# Nanobody variants against a Zymomonas mobilis RelE/ParE family toxin

The target was a type II toxin-antitoxin system RelE/ParE family toxin from Zymomonas mobilis.

Target sequence: MILEGIDYPKGYEKRIKKELSELPKKIMEDAVIDFKRIKRGKDPYDFKPMSIIGTGVKEIRLKEKSGAYRIIYTANFADKIYILHSFQKKTEQTDKRNIDLARKRFKAISA

Starting nanobody (numbered sequentially, not by an antibody scheme): QVQLQESGGGLVQPGGSLRLSCAASGTTLRNQSLGWYRQAPGKERELVASISRRGDTDYAESVEGRFTISRDNVKNTLYLQMNSLKPEDTAMYYCRDFNTGSWGQGTQVTVSS

Here is the predicted structure of the unmutated complex.
Amino acid sequence: MILEGIDYPKGYEKRIKKELSELPKKIMEDAVIDFKRIKRGKDPYDFKPMSIIGTGVKEIRLKEKSGAYRIIYTANFADKIYILHSFQKKTEQTDKRNIDLARKRFKAISA
Amino acid sequence: QVQLQESGGGLVQPGGSLRLSCAASGTTLRNQSLGWYRQAPGKERELVASISRRGDTDYAESVEGRFTISRDNVKNTLYLQMNSLKPEDTAMYYCRDFNTGSWGQGTQVTVSS
């Protein structure tokens, strides 16, 4: 299942696509619905602003039986939607690593 | 515990109307993004209508202009008004709270002449 109209920070497309491919099918189905809204200038149904990563960065919050999942994205660049990172939420240490990774990839948009 | 319970399904002739209800307990619907899905036999579950926490609505093309999603914060209930029903609307209908990930058990809608 492929998200259409999505851009990736330079040098990170393959890695981020791999992360997305690891999401459960039902989570990806929900993500497709949220990205259709985002393409129309609307917010995902359940999200958190992530200004610590960058202005306009948001975290989509998705849940199903196997766990909680996150997709970090921004739509704050010239009519483009960038996915920065996706992961399953586990522990506090994982949260710090995920924030740092997303911030690194965010900076690669404007580099 | 969040629980969602659908009601209002049934057998109806083509062109008829039904109103589905989804009563919530263990949570308030006021601040939630909510949706109605349907699943016909042999088909994938599809989102037919949604209402965001801010009140903006979306509809599948197949139901736009015929279905209306709404929320009653006093009764803590989500509704789907279905007008001009067609046989292809026959399905099990489920409500969903996107913020909790919760699903109802479903209510059957059958449209047949």

All structures and outcomes were computational predictions; none was measured experimentally.

## 1. D56E

Predicted affinity decreased with D56E, so the starting nanobody remained the working design. In CDR2, D56 had formed salt bridges with target R37 and K42. Glutamate kept only the bridge to R37, and binder R54 also lost its pairing with target D43. Because the charge was unchanged, the longer side chain probably fitted this basic patch less well.

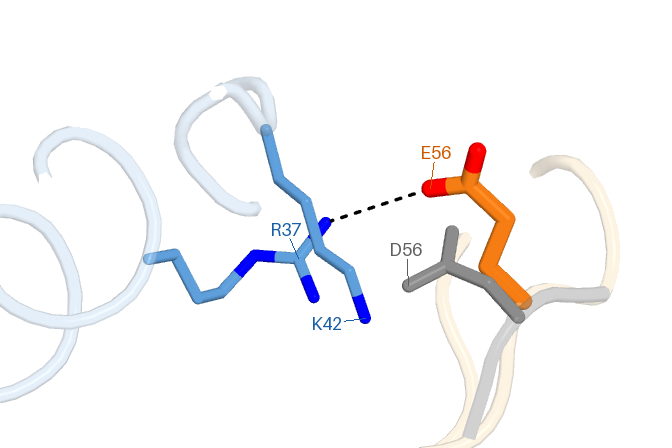
D56E, with the old side chain in gray, the new one in orange, and target R37 and K42 in blue. Throughout, dashed lines are the polar contacts of just the one model drawn; the text follows the consensus of the predictions, so the two can differ.

## 2. F98L/N99K

The CDR3 variant F98L/N99K ranked far lower and was discarded. Binder F98 had rested against target Y45, while N99 had hydrogen-bonded to target D46 and, through its backbone, to K63. The variant could not be placed reliably on the target. Losing the aromatic ring, lengthening and charging the polar side chain, or both could have been responsible.

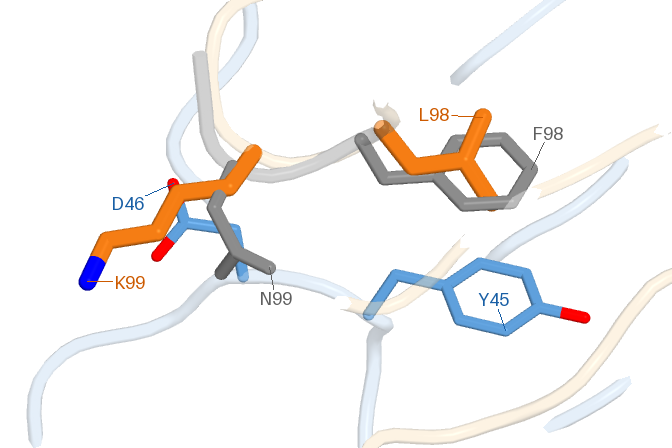
F98L/N99K with target Y45 and D46.

## 3. S50I

Computed binding went down sharply with S50I, which was not kept. The CDR2 serine had lain against target Y45 and hydrogen-bonded to it, whereas isoleucine yielded no dependable binding geometry. Its larger, branched side chain may have crowded the tyrosine.

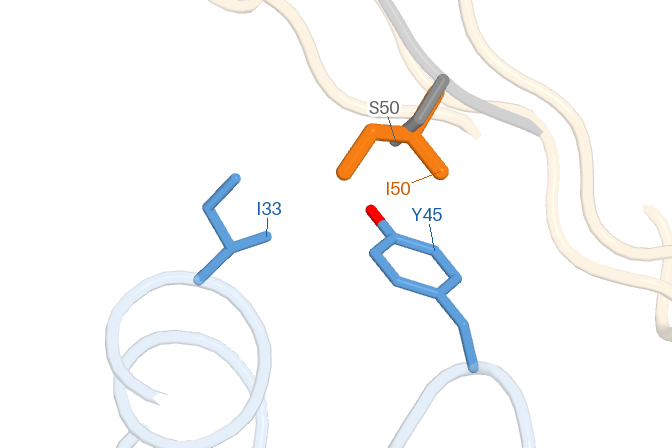
S50I laid onto the earlier design's pose, with target I33 and Y45.

## 4. D58Q

D58Q strongly underperformed in silico and was dropped. The CDR2 aspartate had formed salt bridges with target R37, R40 and K42, and without it the modelled complex became uncertain. Glutamine can hydrogen-bond but is neutral, which suggested that this cluster of positive charges needed an acidic partner.

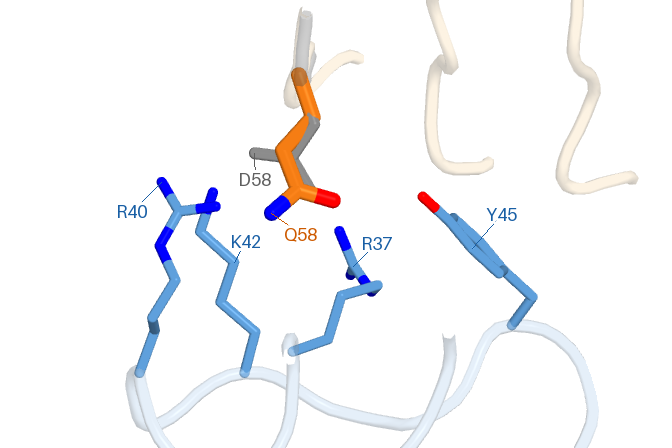
D58Q laid onto the earlier design's pose, with target R37, R40, K42 and Y45.

## 5. N99H

N99H increased predicted affinity and entered the working design. Like asparagine, the CDR3 histidine touched target D46 and hydrogen-bonded to it, although the backbone hydrogen bond to target K63 disappeared. The imidazole ring may have suited the neighbouring carboxylate better, but the contacts alone did not explain the gain.

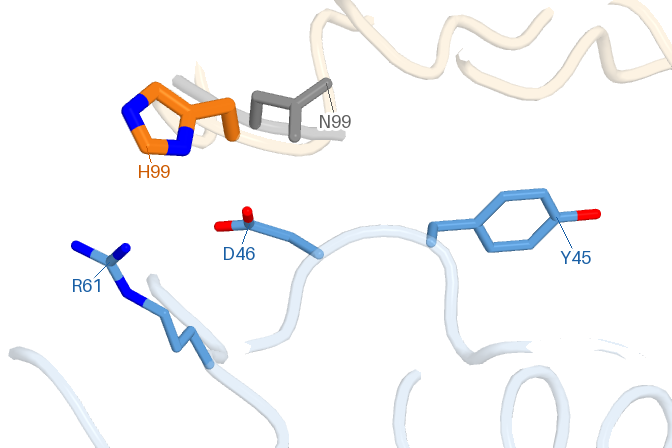
N99H with target Y45, D46 and R61.

## 6. S50G

S50G left computed binding essentially unchanged, and the working design kept serine. Glycine gave up the hydrogen bond and nearly all contact with target Y45, while nearby binder S52 came to lie against that residue. The hydroxyl at position 50 thus appeared dispensable, pointing to bulk as the problem with isoleucine.

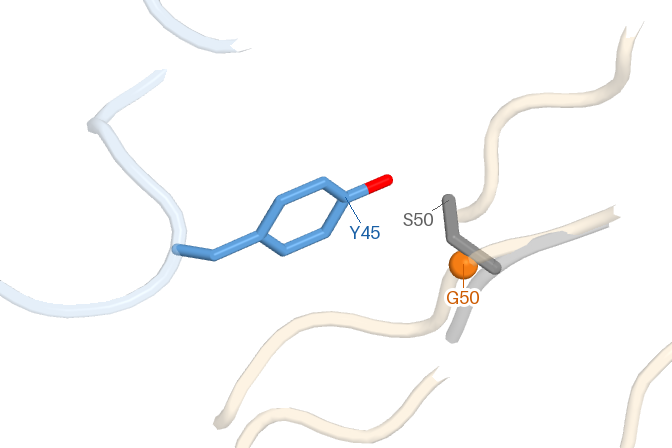
S50G with target Y45.

## 7. S50Y

The replacement S50Y was expected to hurt severely and was rejected. Serine had fitted closely against target Y45, but with tyrosine no trustworthy arrangement of the complex emerged. This again suggested that the position had little spare room, even for a side chain bearing a hydroxyl.

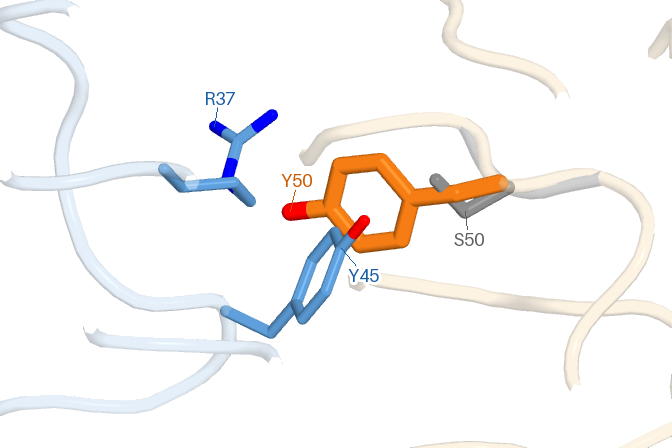
S50Y laid onto the earlier design's pose, with target R37 and Y45.

## 8. G101R

G101R ranked higher and joined N99H in the working design. The CDR3 glycine had only grazed target K63. Arginine formed a salt bridge with D30 on a target helix, hydrogen-bonded to the backbone of target R61, and lay against L62 and K63 on the same strand. Binder Y37 also gained contact with target I33. A long side chain with a charged tip apparently let this position engage helix and strand together.

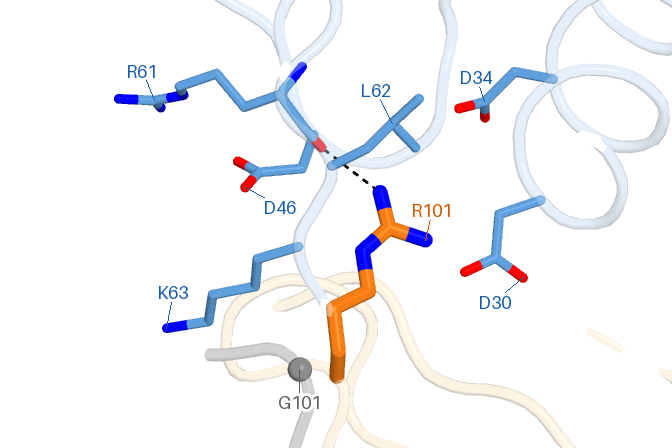
G101R with target D30, D34, D46, R61, L62 and K63.

## 9. T100S

Predicted affinity held about level with T100S, which was not carried forward. Both threonine and serine made only marginal contact with target K63, so the methyl group at this CDR3 position seemed to matter little. Binder R101 gained a salt bridge with target D34 without evident benefit.

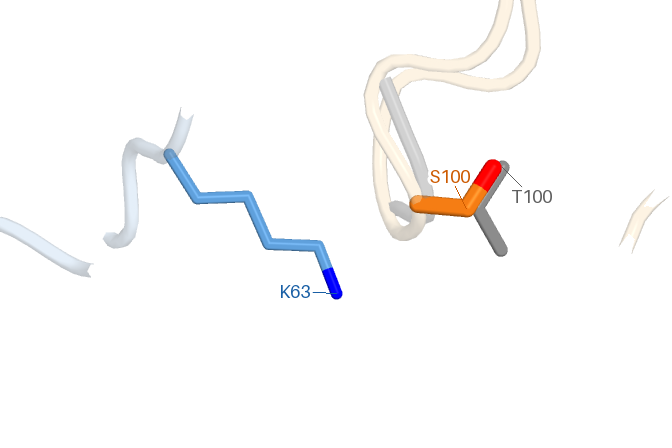
T100S with target K63.

## 10. D56S

With D56S, computed binding fell steeply, and aspartate was retained. The salt bridges to target R37 and K42 gave way to a faint contact with K42, and binder framework residue L47 lost contact with target I33. Together with the milder setback for glutamate, this suggested that charge mattered most at position 56, with length also contributing.

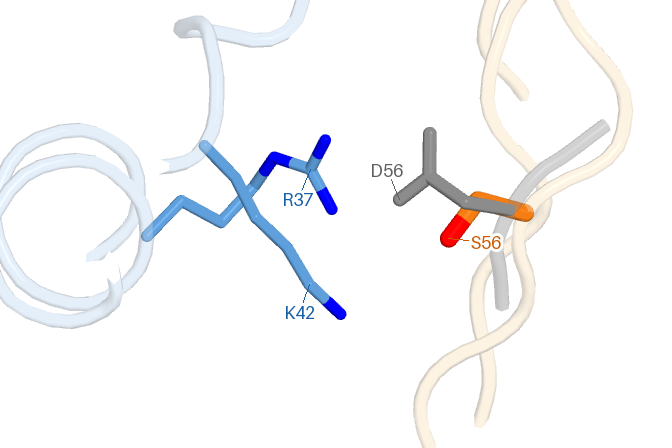
D56S with target R37 and K42.

## 11. S50G/R96Y

S50G/R96Y outperformed the working design in silico, and both replacements were adopted. Glycine again drew away from target Y45 as binder S52 settled against it. In CDR3, R96 had formed a salt bridge with target D30, which tyrosine scarcely reached. Binder T57 gained a backbone hydrogen bond to target K42, while binder D56 lost its bridge to that lysine.

S50G alone had been neutral in an earlier background, hinting that the gain came from R96Y or from the combination, but R96Y was never tested alone. With binder R101 already paired to target D30, the charge at position 96 may have been redundant.

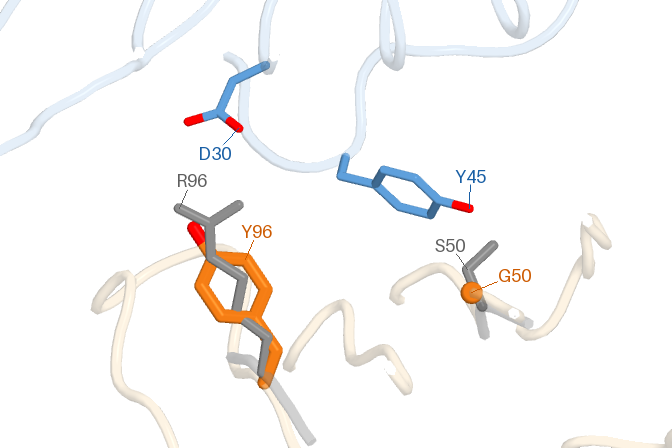
S50G/R96Y with target D30 and Y45.

## 12. I51P

I51P caused a large decrease in predicted affinity and was set aside. The CDR2 isoleucine had hardly contacted target Y45, yet replacing it shifted the nanobody on the target. Proline made a backbone hydrogen bond to target R37, binder R53 paired with target D43, and binder E44 switched from target K25 to K36, leaving the like-charged E29. Binder S33 lost its hydrogen bond to the backbone of target Y45. Proline restricts the main chain and may have distorted CDR2 at a cost the new contacts could not offset.

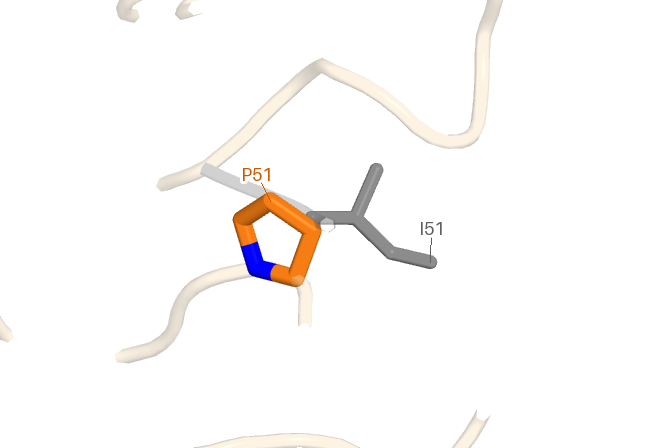
I51P, with no target residue close enough to be drawn.

## 13. G50L

G50L ranked far below the working design and was not adopted. Whereas glycine had sat at the edge of target Y45, leucine pressed against target I33 in a different binding orientation. As with isoleucine and tyrosine, the added bulk probably could not fit the original arrangement.

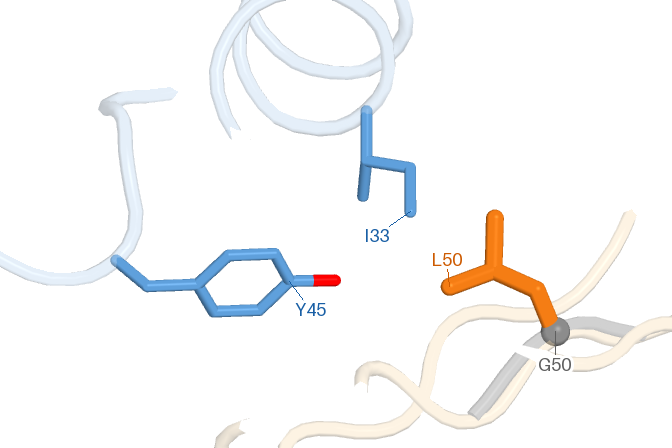
G50L with target I33 and Y45, the old binder laid onto the new pose.

## 14. R101K

Computed binding went down with R101K, so arginine stayed. Lysine preserved the contacts with target R61, L62 and K63, but formed its salt bridge with D46 instead of D30. Binder H99 lost its hold on target D46, and binder T57 its hydrogen bond to target K42. Lysine may have competed with the histidine for that aspartate, so conserving the charge did not conserve the network.

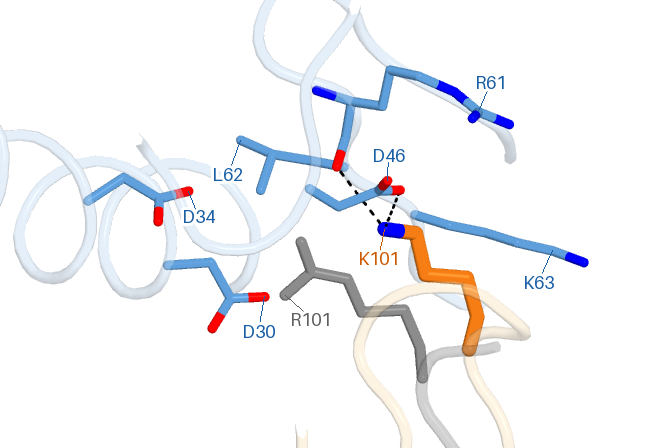
R101K with target D30, D34, D46, R61, L62 and K63.

## 15. R101S

R101S was expected to hurt greatly and was discarded. Serine still touched target K63 but lacked arginine's interactions with D30, R61 and L62. The larger penalty than for lysine suggested that reach and positive charge were both useful here.

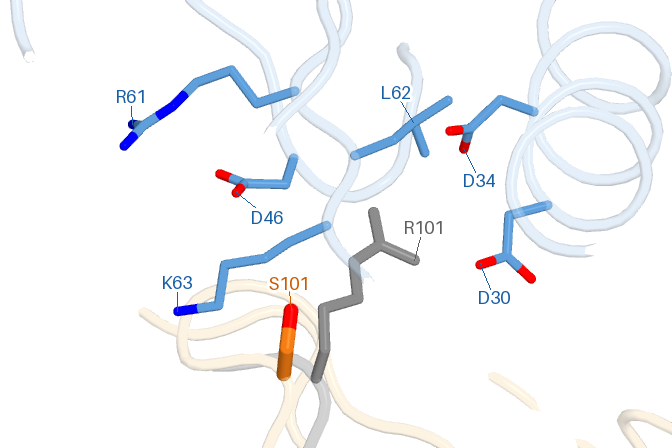
R101S with target D30, D34, D46, R61, L62 and K63.

## 16. D56Y/D58S

D56Y/D58S underperformed by a wide margin in silico, leaving the working design unchanged. Binder D56 had paired with target R37, and D58 with target R37, R40 and K42. With both acids removed, the nanobody had no reliable placement. The replacements could not be assessed separately, but the result agreed with the earlier losses on neutralizing either position.

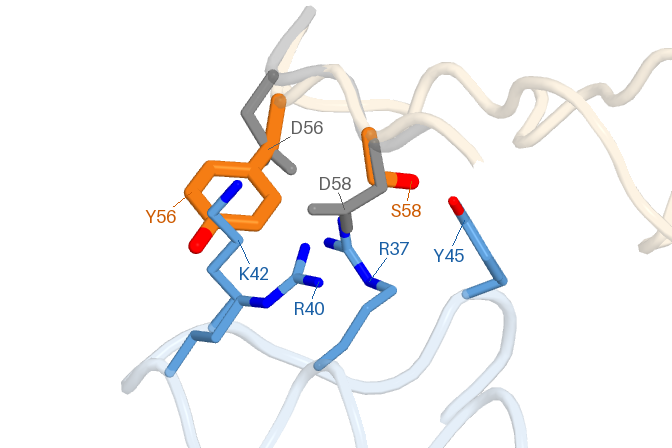
D56Y/D58S laid onto the earlier design's pose, with target R37, R40, K42 and Y45.

## Final design and predicted preferences

The best design was variant 11, carrying S50G/R96Y/N99H/G101R. It ranked far higher than the starting nanobody, and its interface was predicted with confidence.

Final sequence: QVQLQESGGGLVQPGGSLRLSCAASGTTLRNQSLGWYRQAPGKERELVAGISRRGDTDYAESVEGRFTISRDNVKNTLYLQMNSLKPEDTAMYYCYDFHTRSWGQGTQVTVSS

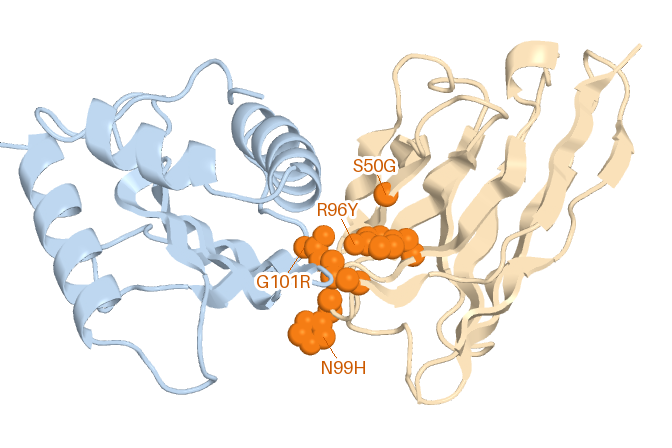
The final complex, with the target in pale blue, the binder in pale orange, and side chains that differ from the start as orange spheres.

The predictions favored short acidic side chains at binder positions 56 and 58, facing target R37, R40 and K42. Target Y45 was held by binder S33, S52 and F98, with serine or glycine tolerated at position 50, while framework L47 supplied a hydrophobic contact to target I33. In CDR3, they favored histidine at 99 against target D46, and arginine at 101 linking target D30 to the R61–K63 strand. Position 100 accepted threonine or serine, and tyrosine at 96 was supported only alongside glycine at 50.

The predictions argued against bulk at position 50, proline at 51, neutralizing 56 or 58, and a short side chain at 101. Even the charge-preserving D56E and R101K lowered predicted affinity, suggesting that this target required a suitable side-chain shape as well as complementary charge.